# Nanobody variants against a RelE/StbE family toxin

The target is a bacterial type II toxin-antitoxin system mRNA interferase toxin of the RelE/StbE family.

Target sequence: MAGYSIFFRKSVEKDLSGIPKKDVMKILGRIKDLENDPRPPGSEKLTGQERYRLRQRKYRIVYTIQDDELTVWIVTIGHGKDVYR

Starting nanobody, numbered sequentially along the chain: AVQLQASGGGFVQPGGSLRLSCAASGFTFILYAMGWFRQAPGKEREFVSAISGFAGDTYYADSVKGRFTISRDNSKNTVYLQMNSLRAEDTATYYCAARLASVETSASGYDYWGQGTQVTVSS

Structure prediction before any mutation:
């Protein structure tokens, strides 16, 4: 299948503002891989939700997939304990 | 919808200067690397310059290093290419492109492309 487009909810900019730049770049690199495979190894579908979770070191990335539109929306990014909102 | 609109091209004499702009919309600009590529008739599209996400690191092809300067203004969702000491060999259509986060020098690594702006260097 052709690649997915990645979009970020507005709140994600604030989520990233407290994270060191080098960590942000690694998180975004992990997110970019979703363009080619939105359900990579290590991705977990959250029970009872159309949300997925992916980890990058101590950070967790919560996102949704819209297969019909070939779109991934990044919902939240944060430290493991804080990403469950 | 994602849009990249390149502008600022034109006709200039050798040794002259031009400043290209690329206005972006439809994606979270600060998170994207922005690149400039160029293509002359009959040639392959080639890497010119790129700047990583945020106010990030800059990269230049050897042929333009020291003459061209890339910059970005995240408040205006715009990337710029200041081109100085222009030569006939710089004549091409210049395209801006966007890729999430990090720079890539291969055109195939970029997800979004502008229509291009013509730069012609001739005496």
């Amino acid at each position: 299948m052709a690649g997915y487009s990645i979009f970020f909810r507005k709140s994600v900019e604030k989520d990233l503002s407290g994270i060191p730049k080098k960590d942000v770049m690694k998180i975004l690199g992990r997110i970019k891989d979703l363009e080619n495979d939105p359900r990579p190894p290590g991705s977990e579908k959250l029970t009872g939700q159309e949300r997925y979770r992916l980890r990058q070191r101590k950070y967790r990335i919560v996102y949704t997939i819209q297969d019909d539109e070939l779109t991934v929306w990044i919902v939240t990014i944060g430290h493991g304990k804080d990403v469950y909102r | 919808a994602v849009q990249l609109q390149a502008s600022g091209g034109g006709f200039v004499q050798p040794g002259g200067s031009l400043r290209l702009s690329c206005a972006a919309s439809g994606f979270t600009f600060i998170l994207y690397a922005m690149g400039w590529f160029r293509q002359a008739p009959g040639k392959e599209r080639e890497f010119v310059s790129a700047i990583s996400g945020f106010a990030g690191d800059t990269y230049y092809a050897d042929s333009v290093k020291g003459r061209f300067t890339i910059s970005r203004d995240n408040s205006k969702n715009t990337v710029y290419l200041q081109m100085n000491s222009l030569r006939a060999e710089d004549t091409a259509t210049y395209y801006c492109a966007a890729r999430l986060a990090s720079v890539e020098t291969s055109a195939s690594g970029y997800d979004y492309w502008g229509q291009g702006t013509q730069v012609t260097v001739s005496s």

All structures and changes in binding described here are computed predictions, not measurements.

1. Phe54Tyr, in CDR2, makes the design far more likely to bind, by the model. Phe54 lies against target Val24 and Leu28, whereas the tyrosine keeps only Val24. Elsewhere, binder Thr28, Ile30 and Ala55 gain contacts with target Phe8, Glu13 and Lys21, respectively. The added hydroxyl may favor a ring position that seats both CDR1 and CDR2 better. The mutation is carried forward.

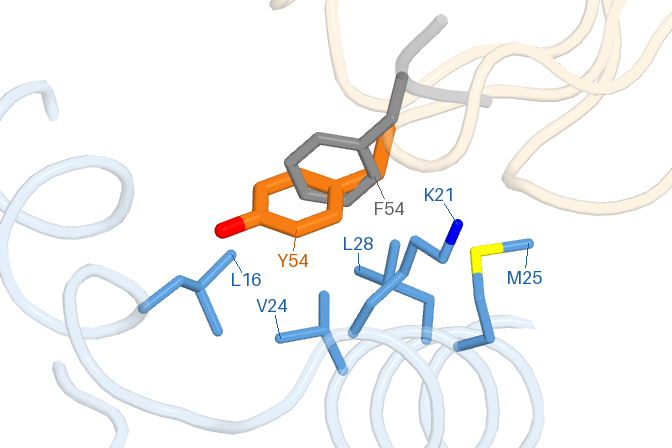
Phe54Tyr near target Val24 and Leu28, with the old side chain in gray, the new one in orange and target residues in blue. Dashes in these pictures mark polar contacts in a single prediction; the text counts only contacts that most of the models share.

2. Leu31Val+Ser52Leu is expected to hurt. In CDR1, Leu31 touches target Phe8, Leu16 and Leu28, and the shorter valine no longer reaches Leu16. In CDR2, residue 52 only grazes target Met25 either way. Binder Ala55 also loses target Lys21, and binder Leu100 trades target Ile31 for Ile6. Poorer packing is a plausible cause, but this design cannot separate the two mutations. The pair is dropped.

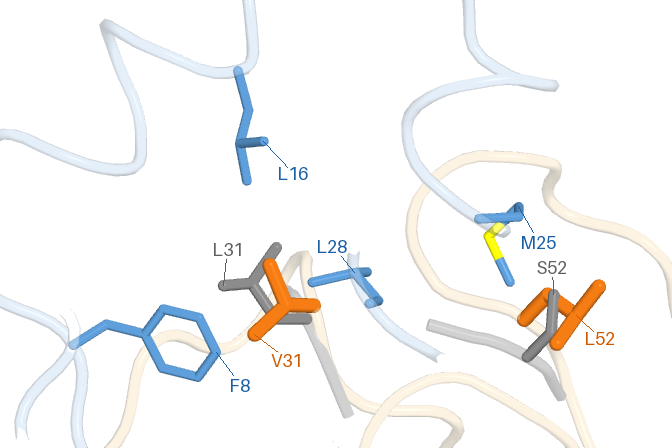
Leu31Val+Ser52Leu with target Phe8, Leu16, Met25 and Leu28.

3. With Ile30Tyr+Ala55Tyr, predicted affinity is lower. Tyr30 rests on target Glu13 as the isoleucine does. Tyr55 keeps the alanine's contacts with target Lys21 and Met25, adds Val24 and forms a hydrogen bond to the Lys21 backbone. Binder Leu31, however, comes away from target Leu16, so the two bulky rings may gain their contacts at the expense of the hydrophobic fit nearby. Neither is kept.

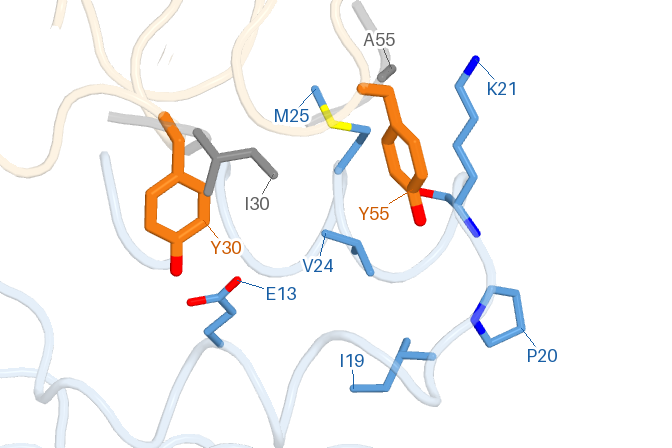
Ile30Tyr+Ala55Tyr with target Glu13, Lys21, Val24 and Met25.

4. Ser52Leu alone is expected to give a much weaker binder than the best design so far. Leucine, like serine, hardly reaches target Met25, so the local contacts explain little. The losses lie elsewhere: binder Tyr32 gives up its hydrogen bond to the target Ile6 backbone, and binder Ala55 and Leu100 leave target Lys21 and Ile31, respectively. That suggests a shift in how the loops sit. The design is set aside.

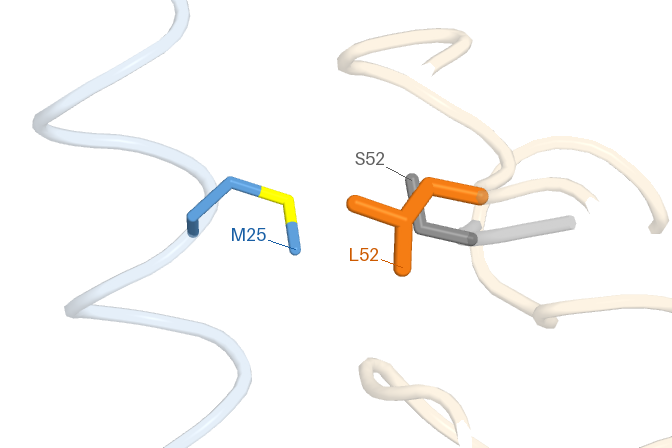
Ser52Leu beside target Met25.

5. Leu100Val, in CDR3, sharply lowers predicted affinity. Leu100 nestles against Phe8 on a target strand and Ile31 and Lys32 on a target helix. With valine, the model finds no reliable placement for the binder, so there are no new contacts to read. A shorter side chain that branches close to the backbone probably cannot span this site. Leucine stays.

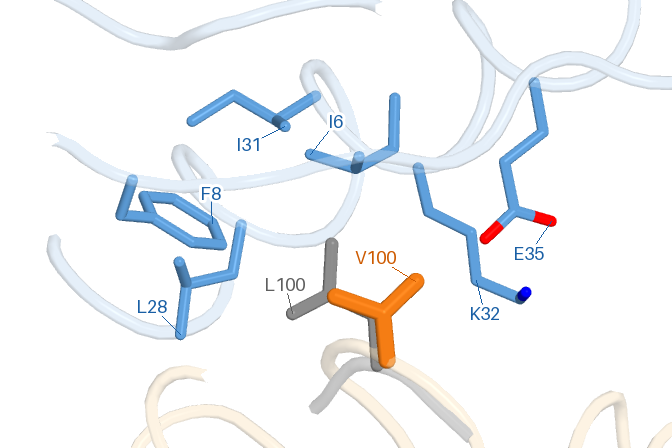
Leu100Val laid onto the earlier design's pose, with target Phe8, Ile31 and Lys32.

6. Ala55Gly leaves the design less likely to bind, by the model. Alanine contacts target Lys21 and Met25, while glycine only brushes Lys21, and binder Leu100 again loses target Ile31. Even a methyl group seems to supply useful packing here, and glycine may also loosen CDR2. Alanine is retained.

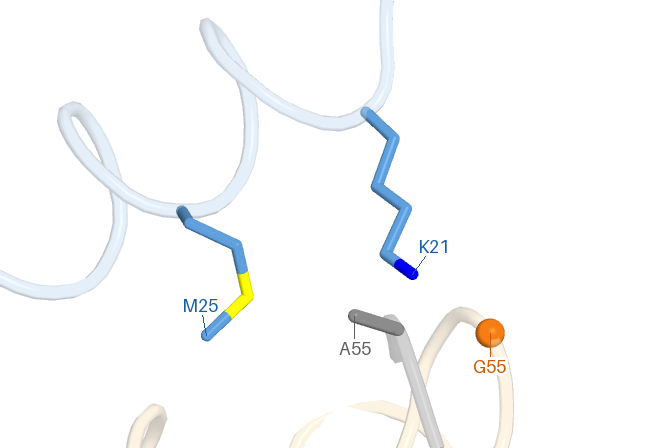
Ala55Gly with target Lys21 and Met25.

7. Ile30Ser+Ser52Leu is expected to help. Where Ile30 simply leans on target Glu13, serine forms a hydrogen bond with it, and a hydroxyl is a more natural partner for a carboxylate. Leu52 now settles against target Met25, and binder Leu100 adds target Ile6. This design differs from design 4 only by Ile30Ser, so the serine accounts for the reversal, although whether leucine contributes alongside it is unresolved. Both mutations are carried forward.

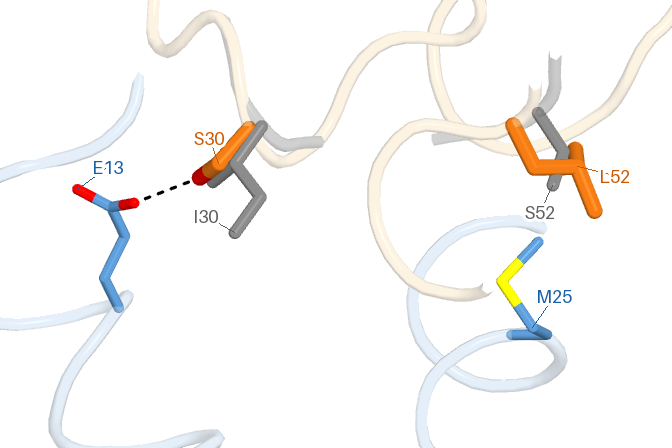
Ile30Ser+Ser52Leu with target Glu13 and Met25.

8. Leu31Tyr is expected to hurt a great deal. The tyrosine meets the same target residues as the leucine, Phe8, Leu16 and Leu28, and binder Tyr54 gains target Met25. But binder Thr28 loses target Phe8 and Glu13, and the hydrogen bond from binder Ser30 to Glu13 breaks. The larger ring appears to lift its CDR1 neighbors off the target. It is not kept.

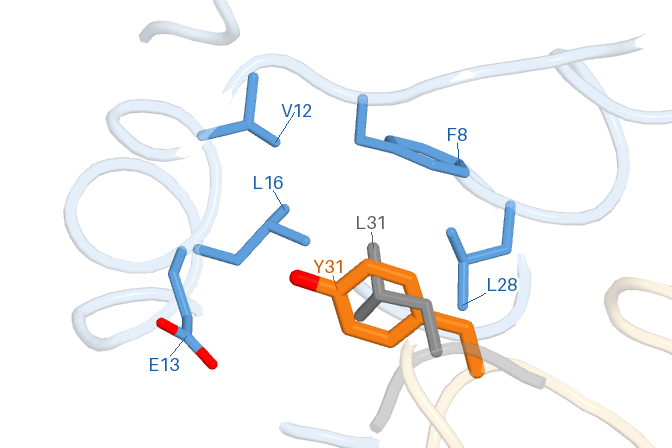
Leu31Tyr among target Phe8, Glu13, Leu16 and Leu28.

9. For Leu31Val, now on its own, predicted affinity is much lower than for the best design so far. Valine holds on to target Phe8 and Leu28 but falls short of Leu16, with no other change in contacts. Taken with the tyrosine, this points to a hydrophobic site that is particular about size. Leu31 remains.

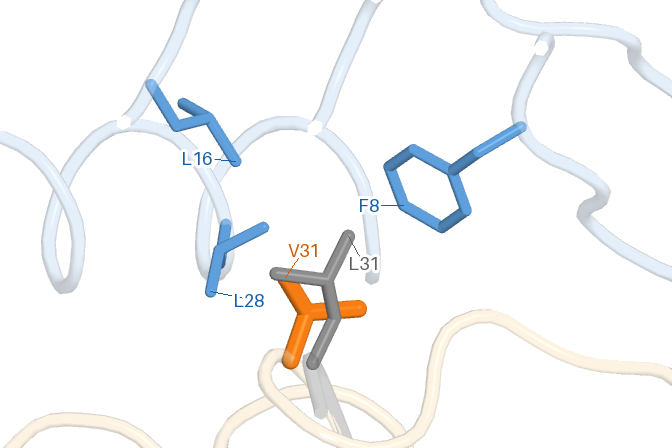
Leu31Val with target Phe8, Leu16 and Leu28.

10. Ala101Gly, in CDR3, is expected to make a stronger binder. Alanine presses on target Leu28, whereas glycine only skims Met25 and Leu28, so the contacts do not explain the gain. Removing the methyl group might relieve crowding against the helix, or allow a backbone conformation that suits neighboring binder Leu100. This becomes the best design so far.

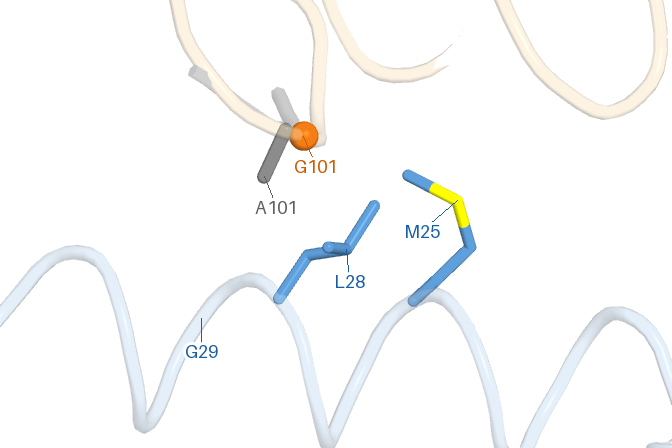
Ala101Gly facing target Met25, Leu28 and Gly29.

11. With Ser102Pro, the design is far less likely to bind, by the model. Serine makes only a glancing contact with target Met25, and proline an equally faint one with Gly29, while binder Tyr54 picks up Met25. These changes hardly account for so large a drop. Proline restricts the backbone and removes an amide hydrogen, either of which could disturb CDR3. Serine stays.

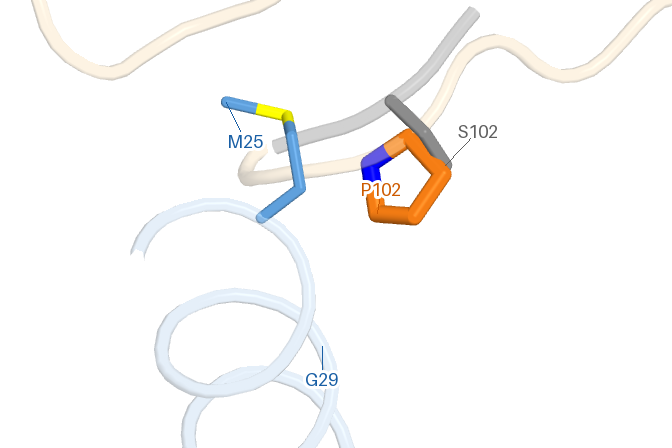
Ser102Pro with target Met25 and Gly29.

12. Asp111Arg leaves predicted affinity about the same. This CDR3 aspartate forms a salt bridge with target Lys32 but also sits near the negative charge of Glu35. Arginine instead makes hydrogen bonds to target Ser5 and the backbone of Gly3 and Tyr4. Binder Val2 gains target Phe7 and binder Tyr32 bonds to the target Ile6 backbone, while binder Tyr54 loses a hydrogen bond to the target Leu16 backbone. Gains and losses seem to cancel, and the aspartate is retained.

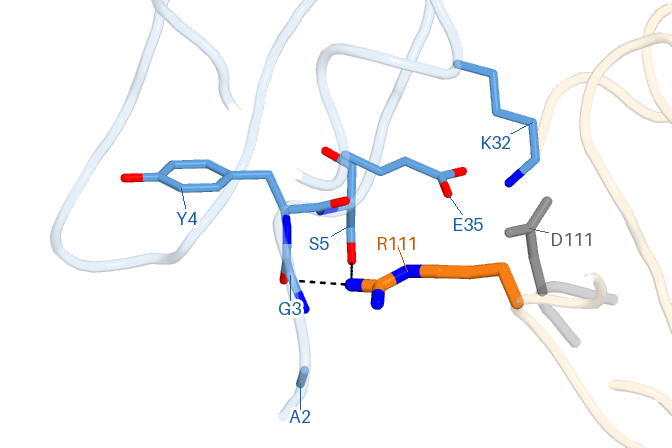
Asp111Arg with target Gly3, Tyr4, Ser5, Lys32 and Glu35.

13. Tyr32Arg, in CDR1, is expected to produce a far weaker binder. In the best design so far, Tyr32 is only in light contact with target Ile6 and Phe8. Arginine makes a hydrogen bond to the Ile6 backbone, but binder Leu31 loses target Leu28. The aromatic ring may support the loop in a way that a flexible, charged side chain cannot. The mutation is dropped.

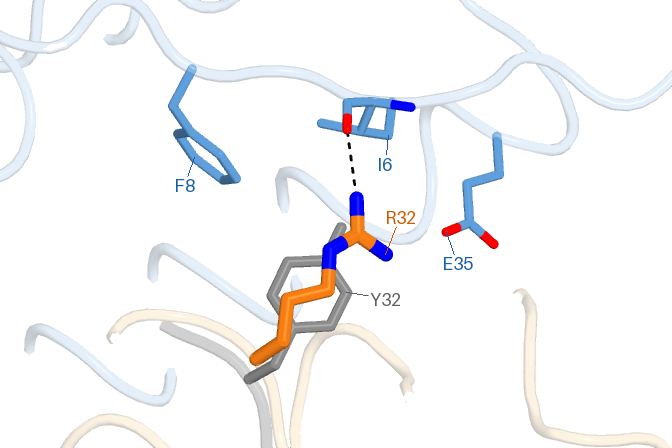
Tyr32Arg near target Ile6, Phe8 and Glu35.

14. Leu52Tyr+Leu100Asn brings a large fall in predicted affinity. The binder adopts a different pose, in which residue 52 moves from the fringe of target Lys21 and Met25 onto Lys32. Asn100 gives up the leucine's contacts with target Ile31 and Lys32, lying against Phe7 and Phe8 with a hydrogen bond to the Phe8 backbone. Loss of a hydrophobic anchor would fit design 5, though Tyr52 may share the blame. Neither is carried forward.

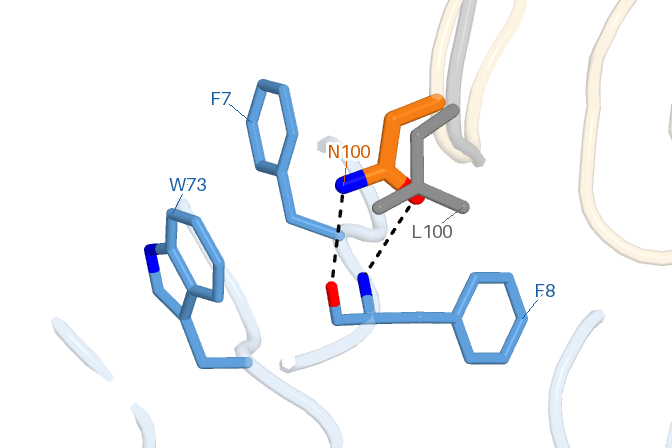
Leu100Asn with target Phe7, Phe8 and Trp73, the old binder laid onto the new pose.

15. Leu100Phe makes binding much less likely, by the model. In place of the leucine's fit against target Phe8, Ile31 and Lys32, there is no dependable structure of the complex. Phenylalanine and valine are both nonpolar, so hydrophobicity alone appears insufficient, and the site probably selects for length and shape too. Leu100 is kept.

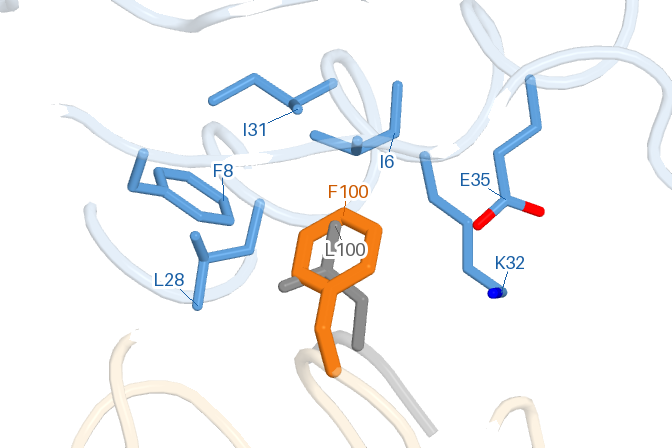
Leu100Phe with target Phe8, Leu28, Ile31 and Lys32.

16. Gly109Trp, in CDR3, is expected to hurt. Glycine scarcely touches target Lys32, and tryptophan does no more despite its size. The contacts offer no explanation, though an exposed indole or reduced backbone freedom could carry a cost. Glycine stays.

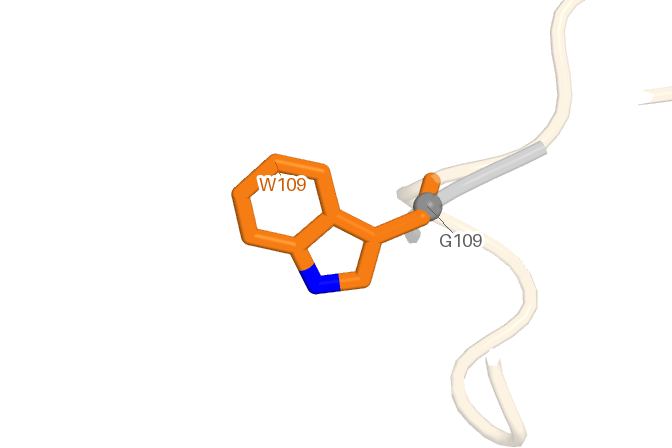
Gly109Trp, with no target residue close enough to be drawn.

17. With Leu31Arg+Asp111Lys, predicted affinity is far lower. The model cannot settle on a bound arrangement. Arginine puts a charge where leucine sits among target Phe8, Leu16 and Leu28, and lysine removes the acidic partner of target Lys32. Since position 111 tolerates a positive charge in design 12, Leu31Arg is the likelier cause, but it is not tested alone. Both are discarded.

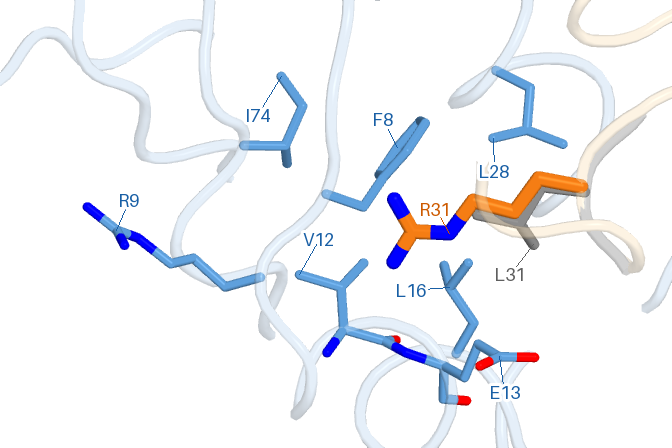
Leu31Arg laid onto the earlier design's pose, with target Phe8, Leu16 and Leu28.

The best design overall is design 10, which carries Ile30Ser+Ser52Leu+Phe54Tyr+Ala101Gly. Its interface is modelled with confidence, and it is expected to be a far stronger binder than the starting nanobody.

Final sequence: AVQLQASGGGFVQPGGSLRLSCAASGFTFSLYAMGWFRQAPGKEREFVSAILGYAGDTYYADSVKGRFTISRDNSKNTVYLQMNSLRAEDTATYYCAARLGSVETSASGYDYWGQGTQVTVSS

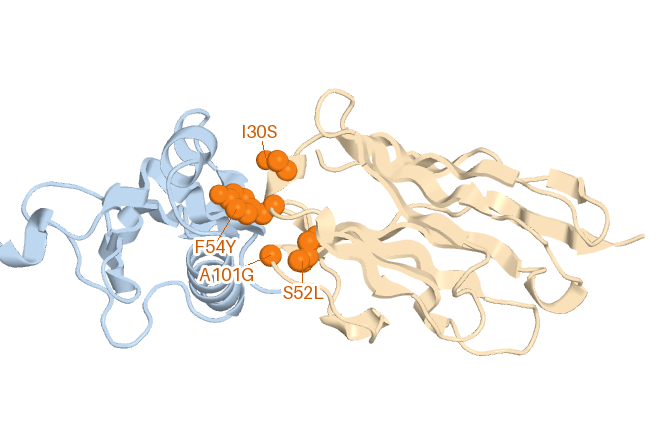
The whole final complex, with the target in pale blue, the binder in pale orange and the side chains that differ from the start as orange spheres.

Against this target, the predictions favor two binder leucines on the hydrophobic surface around target Phe8. Leu31 reaches from there to target Leu16 and Leu28, and Leu100 to target Ile31 and Lys32. Every design that makes either position shorter, aromatic or polar fares worse.

Around that core, the predictions favor well-placed hydroxyl groups. Binder Ser30 makes a hydrogen bond to target Glu13, with binder Thr28 resting on Phe8 and Glu13 beside it. In the final complex, binder Tyr54 lies on target Lys21 and Val24 and bonds to the backbone of Leu16 and Ile19. Target Lys21 also receives packing from binder Ala55 and a salt bridge from binder Asp57. Binder Arg99 lies against target Lys32 despite their like charges, and binder Asp111 pairs with that lysine, although arginine at 111 does about as well through other contacts.

The supporting binder positions are predicted to do best with tyrosine at 32, alanine at 55 and glycine at 101 and 109. The model argues against proline at 102, against leucine at 52 without serine at 30, and against gaining peripheral contacts at the cost of the fit of Leu31 or Leu100.